Q: The target is a bacterial SDR family oxidoreductase with this sequence: MGATPRISPYTSAKHGVIGLTRSLAAELGSQGITVNCICPGPINTAMTAAIPTEDKQIYARRRVPLKRYGEPEEVAHMTLSLCLPAASFVNGAVLPVDGGLSIKRA

The starting minibinder is: MKPYPVLIIIENGKLALIEAEDGEEAKELAKTVYEELKEKIGYKEGIDFKIYATSIEELEEFIEEIKSL

This is the structural model for those sequences.
């Protein structure tokens, strides 16, 4: 990460939530505040329920190493884990909860 | 499609952001986190935690408020 304050406005705009997470983690750490980001992959939500089941299965089998969509509870569990006292040394993390989607070799 | 963050603020100095695909996913994820905090951890909303499902623009306003604390 380039830590210079002068480039962070442009970097944040290009990275969105991830850039924001890293900037806040750096800025608020002296106050004992941690900031972390969860990046979900394909999740079974009301929005994705509109996708035909067969199409979701084909996509997951082809693109997701775990070969399935995740559940909202799987995202929530990791989010909560980052908010527990035992996670207090995790700061500025970007955690994919995506069944390996982001690292899948095409 | 632009990211739609879910911001979770825990009273003990924890902030978590979930990068959702859209507002509907953000709301569903926020609801699931809310239920986990309330039912499984016993936290009370407004006392131990606050959850926002909002745009990046609105989130930046909340962040400026947090910095002023």
């Amino acid at each position: 990460m380039g830590a210079t304050p002068r480039i962070s406005p442009y970097t944040s705009a290009k990275h969105g939530v991830i850039g924001l997470t890293r900037s806040l983690a750096a800025e608020l750490g002296s106050q004992g505040i941690t900031v972390n980001c969860i990046c979900p992959g394909p999740i079974n939500t009301a929005m994705t329920a509109a996708i035909p089941t067969e199409d979701k299965q084909i996509y997951a089998r082809r693109r997701v190493p775990l070969k399935r969509y995740g559940e909202p509870e799987e995202v929530a569990h990791m989010t909560l884990s980052l908010c527990l006292p035992a996670a207090s040394f995790v700061n500025g993390a970007v955690l994919p909860v995506d069944g390996g989607l982001s690292i899948k070799r095409a | 499609m632009k990211p739609y963050p879910v911001l979770i603020i825990i009273e003990n100095g924890k902030l978590a952001l979930i990068e959702a695909e859209d507002g509907e996913e953000a709301k569903e994820l926020a609801k699931t986190v809310y239920e986990e905090l309330k039912e499984k951890i016993g936290y009370k909303e407004g006392i131990d935690f606050k959850i926002y499902a909002t745009s990046i623009e609105e989130l930046e306003e909340f962040i400026e408020e947090i910095k002023s604390l």

Where does it sit?

A: Its second strand pairs with the target strand running from Thr34 to Ile38. Its first helix lies against target Pro72 to Leu80, and its second against target Val17 to Glu27. All structures and changes in binding here are computed, not measured.

Q: The first mutant combines N12D, K14S and I18V. Binder Asn12 grazes target Cys83 and Pro85, Lys14 meets target Cys83 and hydrogen-bonds to Ser88, and Ile18 rests on target Ile38, Pro40, Val75 and Thr79. Verdict?

A: Predicted to be very detrimental. No reliable bound pose emerges, and the blame cannot be divided among the mutations.

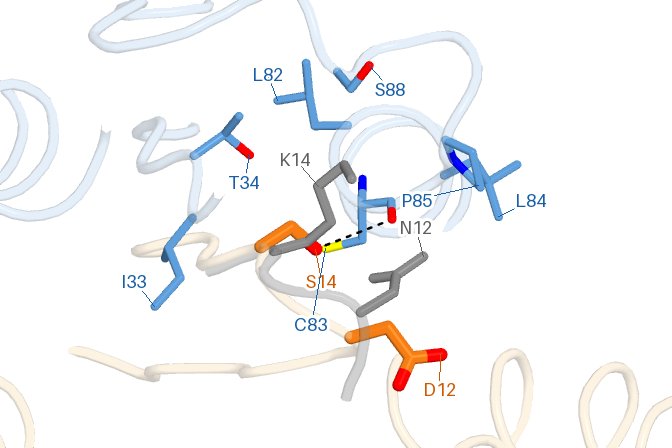
K14S and N12D near target Cys83, Pro85 and Ser88, with old side chains gray, new ones orange and target residues blue. The close-ups each come from a single predicted structure, whose polar contacts are dashed; some don't hold up in repeat predictions, and the text doesn't count them.

Q: Tighter or looser binding after K14F alone, replacing the lysine beside target Cys83 and Ser88?

A: Much looser in the prediction, with no convincing placement. Phenylalanine cannot supply the hydrogen bond to Ser88, and its ring may fit poorly. The starting design remains the current lead.

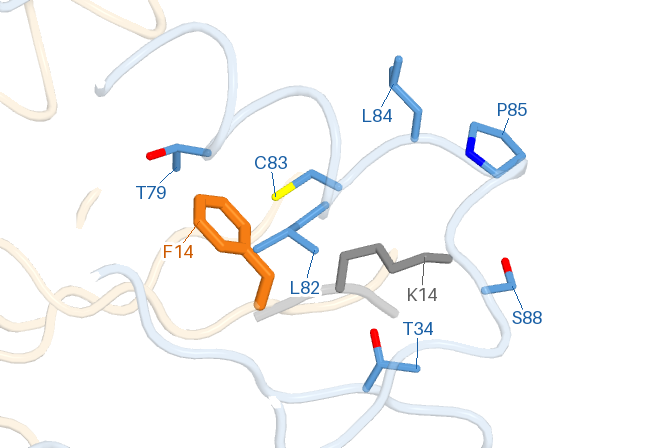
K14F laid onto the earlier design's pose, beside target Cys83 and Ser88.

Q: Binder Leu15 pairs with target Thr34 and Asn36 and touches Val35, while binder Ile41 has no stable partner. With L15I and I41L, does the binder hold on differently?

A: Yes, it is predicted to hold on better, and this becomes the current lead. Ile15 adds target Ile33, and Leu41 reaches target Leu80 and Leu84. Both extend hydrophobic contact, and it may help that isoleucine suits strands and leucine suits helices.

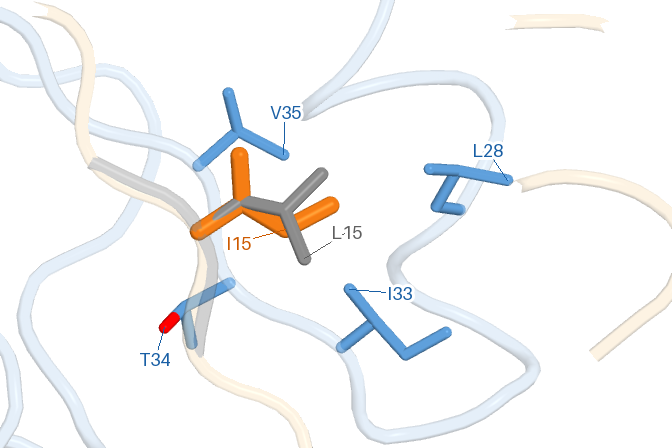
L15I beside target Ile33, Thr34 and Val35.

Q: Consider I10M, A16L and V33I. Binder Ile10 touches target Cys83, Ala16 skims target Asn36, Thr79 and Cys83, and Val33 meets target Ala76 and Thr79. Do they raise, lower or preserve binding?

A: They raise predicted binding, and all are kept. Binder Met10 and Ile33 retain the old partners, while Leu16 settles against target Asn36, Leu82 and Cys83. Fuller packing along that helix may outweigh contacts lost at target Val75 and Ala76, but no mutation can take sole credit.

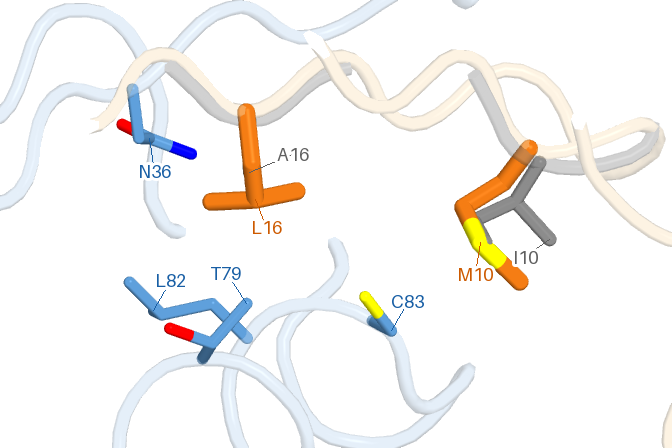
A16L and I10M near target Asn36, Leu82 and Cys83.

Q: Binder Lys50 and Ser55, in the third strand, make no lasting target contact. If K50R and S55P were made, would binding suffer?

A: No, it is expected to improve, so both join the current lead. Neither new residue engages the target, and binder Ile18 loses target Thr79, so the contacts do not explain the gain.

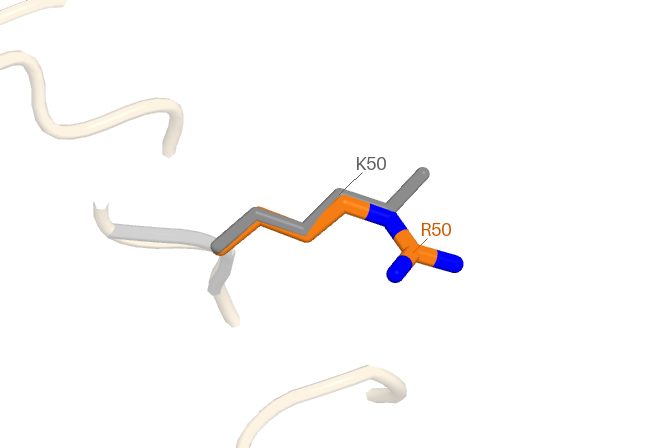
K50R, with no target residue close enough to draw.

Q: Binder Asn12 now hydrogen-bonds to the backbone of target Cys83, and Leu16 lies against target Asn36, Leu82 and Cys83. How do N12E and L16K alter the interaction?

A: The modelled interaction is greatly diminished, with no dependable pose. Burying lysine's charge in a largely nonpolar patch is a plausible cause, though replacing the asparagine could also matter.

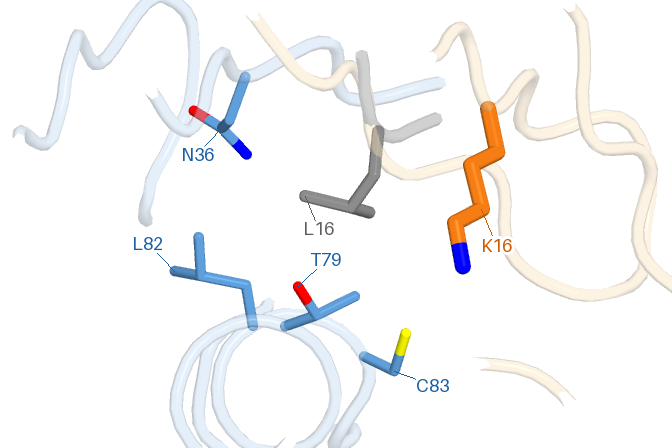
L16K among target Asn36, Thr79, Leu82 and Cys83.

Q: Binder Ile63 touches target Ile7, and the terminal Leu69 brushes target Ile33. Verdict on I63V with L69Y?

A: Detrimental, by prediction. Val63 contacts target Leu20 and Leu24 instead, and Tyr69 finds no regular partner. The end of the binder may sit less snugly.

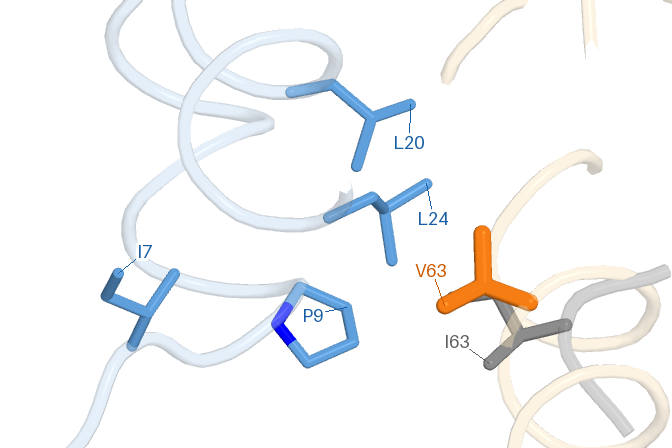
I63V with target Ile7, Leu20 and Leu24.

Q: Binder Ile15 contacts target Ile33 and Val35, Leu16 meets target Leu82 and Cys83, and Lys67 forms a salt bridge with target Glu27. Tighter or looser after I15L, L16R and K67T?

A: Far looser, as computed, with no trustworthy pose. A positive charge at position 16 is again suspect, but threonine also cannot form that salt bridge.

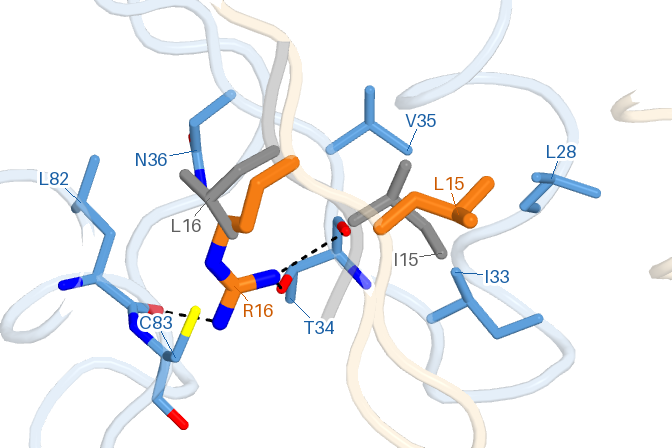
L16R and I15L near target Ile33, Val35, Leu82 and Cys83.

Q: If we swap in only I15L, beside target Ile33 and Val35, does the hold change?

A: Yes, the predicted hold weakens. Leu15 keeps the backbone pairing and target Val35 but loses target Ile33. Isoleucine, which branches next to the backbone, probably fits or steadies this strand better.

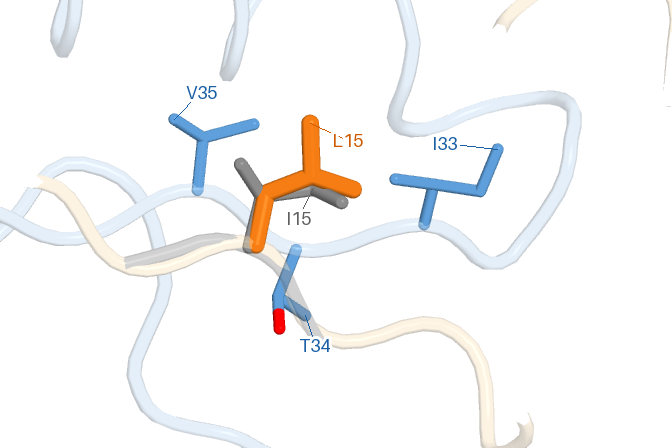
I15L beside target Ile33, Thr34 and Val35.

Q: Consider I15S with L17V, replacing that same isoleucine and a leucine resting on target Val17, Leu20 and Thr21. What happens to binding?

A: It is predicted to fall sharply. Both positions keep their backbone hydrogen bonds, but Ser15 loses its packing and binder Val17 reaches only target Val17. Strand pairing apparently needs support from hydrophobic side chains.

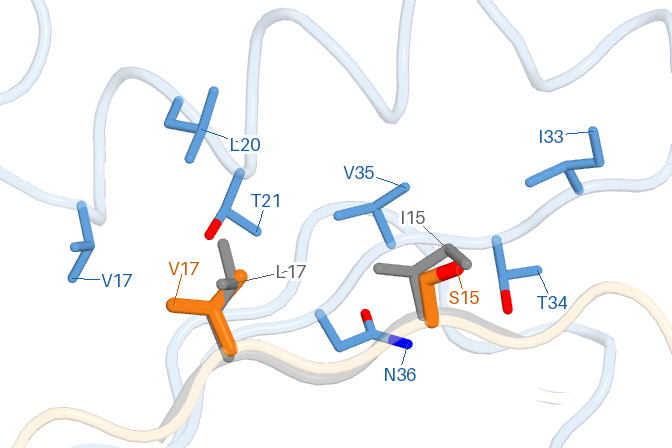
L17V and I15S near target Val17, Leu20, Thr21 and Val35.

Q: Would binding suffer if that binder leucine changed by L17Y, together with L29A, where Leu29 covers target Pro72 and Val75?

A: Yes, badly, according to the prediction. Tyr17 gains target Leu24, Val35 and Cys37, but Ala29 loses contact, and the first helix also gives up target Glu73 and Ala76. The ring may crowd the interface, or the helix may have lost an anchor.

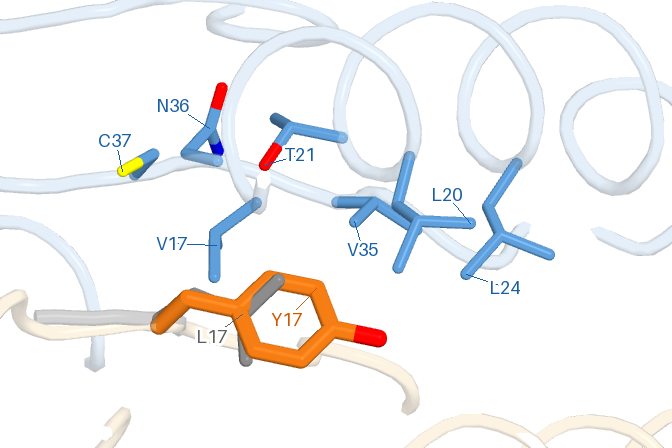
L17Y among target Val17, Thr21, Leu24, Val35 and Cys37.

Q: Binder Glu11 sits in a loop without a steady target partner. How does E11A alter the interaction?

A: It leaves the computed interaction about the same. Alanine makes no lasting contact either, suggesting that this side chain matters little. The current lead keeps Glu11.

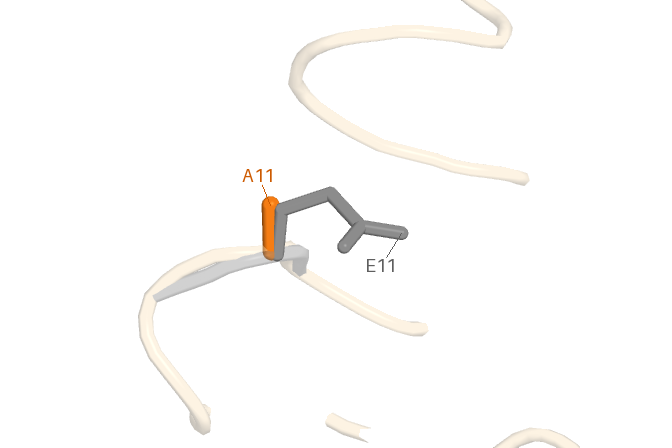
E11A, with no target residue near enough to show.

Q: Binder Pro5, in the first strand, leans on target Val17. Verdict on P5A?

A: Beneficial in the prediction, and it is carried forward. Ala5 only grazes Val17, while binder Leu16 picks up target Thr79. Removing proline restores a backbone NH and may let the sheet settle better.

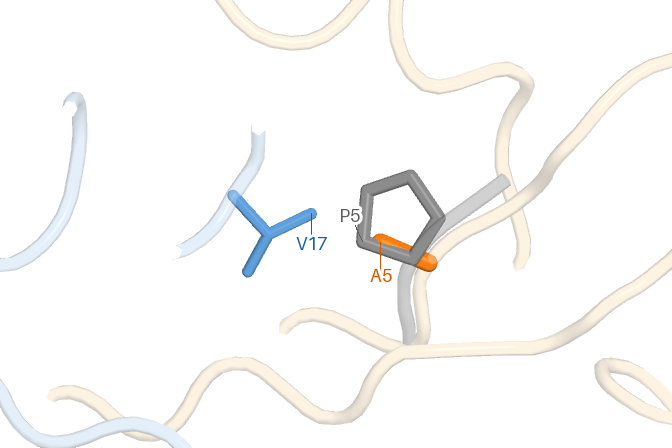
P5A beside target Val17.

Q: Binder Lys14 now lies along target Cys83, Leu84, Pro85 and Ser88, and Ile15 rests on target Val35. Tighter or looser after K14S and I15F?

A: Looser, as modelled. Ser14 hydrogen-bonds to target Thr34 and Phe15 reaches target Leu24 and Leu28, but binder Asn12 and Gly13 lose their hydrogen bonds to the target. The new contacts may come at the cost of displacing the neighbouring turn.

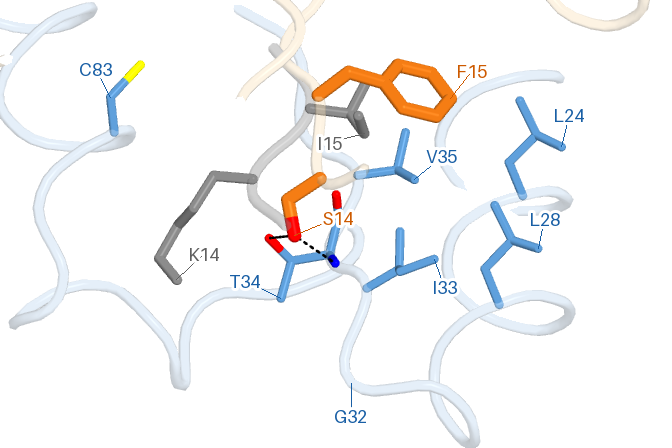
K14S and I15F near target Leu24, Leu28, Thr34 and Val35.

Q: Binder Ile15 meets target Val35, and Leu16 meets target Asn36, Thr79, Leu82 and Cys83. If we revert both with I15L and L16A, does the binder hold on differently?

A: Yes, it is expected to hold less well. Leu15 keeps the same partners, while Ala16 only skims the target. This pair alone cannot show which change is responsible.

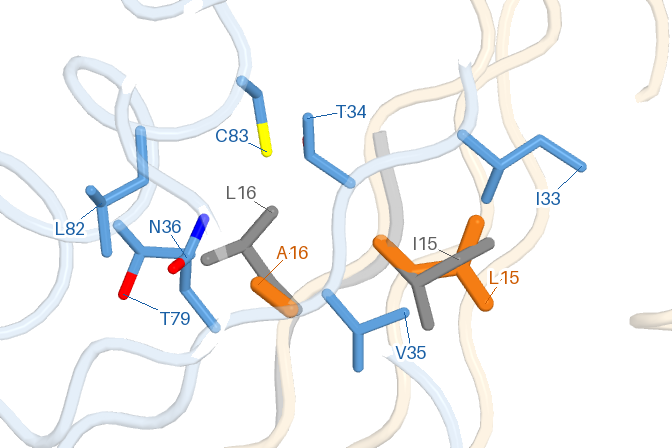
I15L and L16A near target Val35, Asn36, Thr79 and Cys83.

Q: Consider L16A by itself, trimming the leucine from that same patch. Does it raise, lower or preserve binding?

A: It roughly preserves predicted binding, although Ala16 hardly reaches the target. Leucine's packing here seems dispensable, which points to I15L as the likelier cause of the previous loss. The current lead retains Leu16.

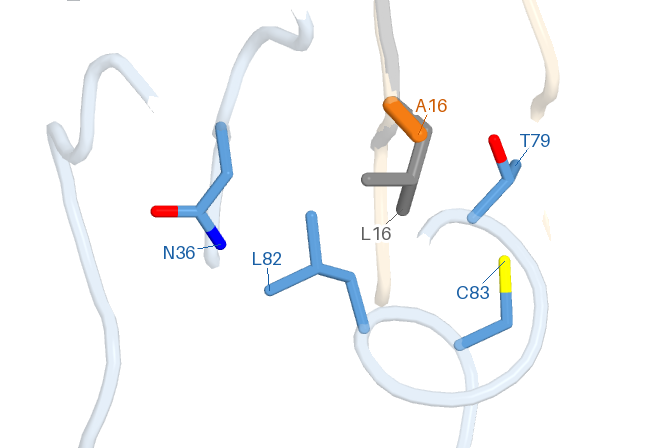
L16A among target Asn36, Thr79, Leu82 and Cys83.

Q: Binder Asn12, Gly13 and Glu28 hydrogen-bond to the backbones of target Cys83, Thr34 and Ala46, respectively. Would binding suffer with N12V, G13I and E28N?

A: Yes, the predicted loss is large, and no credible pose remains. Asparagine and glycine adopt turn conformations that valine and isoleucine resist, so the turn may be distorted. Shortening Glu28 could contribute too.

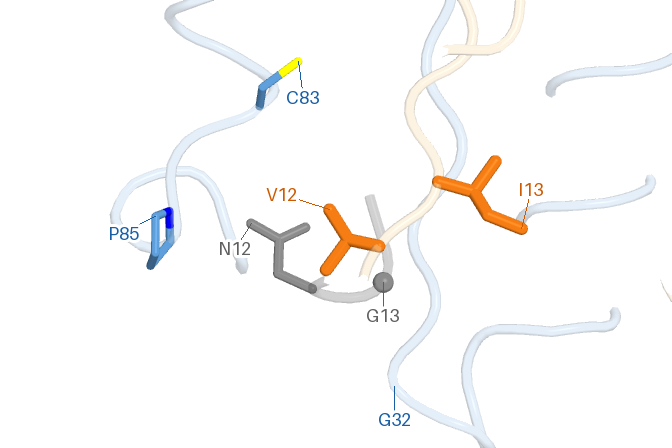
G13I and N12V laid onto the earlier design's pose, near target Gly32, Cys83 and Pro85.

Q: Binder Tyr43 brushes target Leu84 and Pro85, Leu59 presses on target Leu20, and Glu60 grazes target Ser8 and Thr11. How do Y43L, L59Q and E60L alter the interaction?

A: The modelled interaction is diminished. Leu43 and Gln59 make no lasting contact, and Leu60 only just reaches target Leu20. Losing hydrophobic cover over Leu20 may be part of the cost.

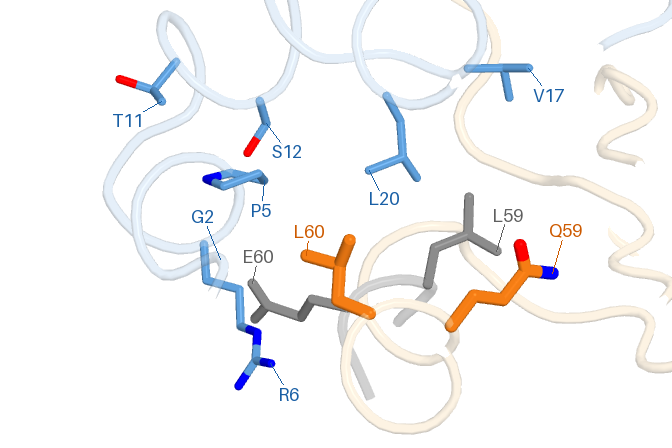
E60L and L59Q near target Thr11, Val17 and Leu20.

Q: Binder Asp22, in a loop, touches target Met47. Verdict on D22I?

A: Essentially neutral in the prediction, so it is not kept. Ile22 also touches Met47, and a greasier side chain seems to add little there.

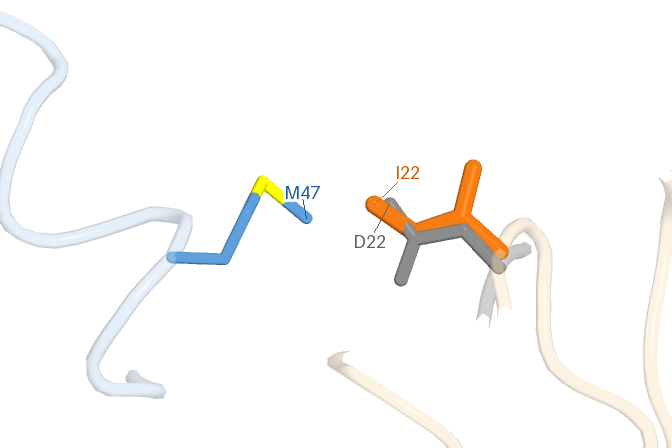
D22I beside target Met47.

Q: Which design is best overall?

A: The current lead, carrying P5A, I10M, L15I, A16L, V33I, I41L, K50R and S55P. It is predicted to bind far better than the start, with a confidently modelled interface.

Its sequence is: MKPYAVLIIMENGKILLIEAEDGEEAKELAKTIYEELKEKLGYKEGIDFRIYATPIEELEEFIEEIKSL

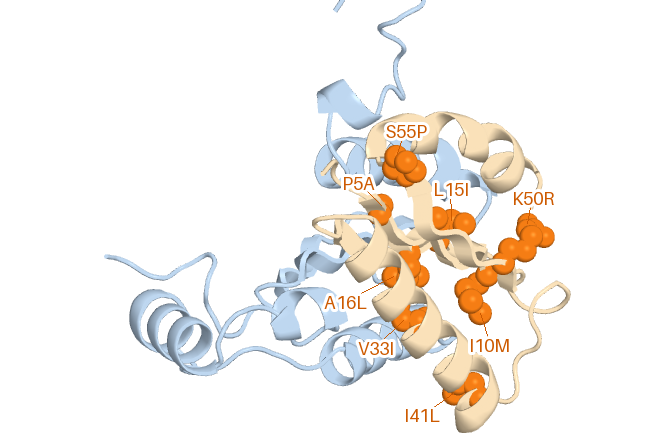
The final complex, with the target pale blue, the binder pale orange and side chains that differ from the start as orange spheres.

Q: What does this target want from a binder?

A: The predictions favor a strand at binder positions 13 to 19 that pairs with target Thr34 to Ile38 and carries hydrophobic side chains through its middle. Single mutations support isoleucine over leucine at 15, lysine over phenylalanine at 14 and, in the neighbouring strand, alanine over proline at 5. Position 16 accepts leucine or alanine.

Combined mutants suggest, less firmly, keeping the binder's Asn12 and Gly13 turn, Leu17 and Ile18 in the strand, and Lys67 opposite target Glu27. They also favor nonpolar helix faces, with binder Leu29 against target Pro72 and Val75, Leu41 against target Leu80 and Leu84, and Leu59 against target Leu20. The likely things to avoid are positive charge at 16, branched residues in the turn, and small or polar replacements for the hydrophobic anchors. Aromatic rings at 15 or 17 reach more of the target, but neither mutant carrying one is predicted to bind better.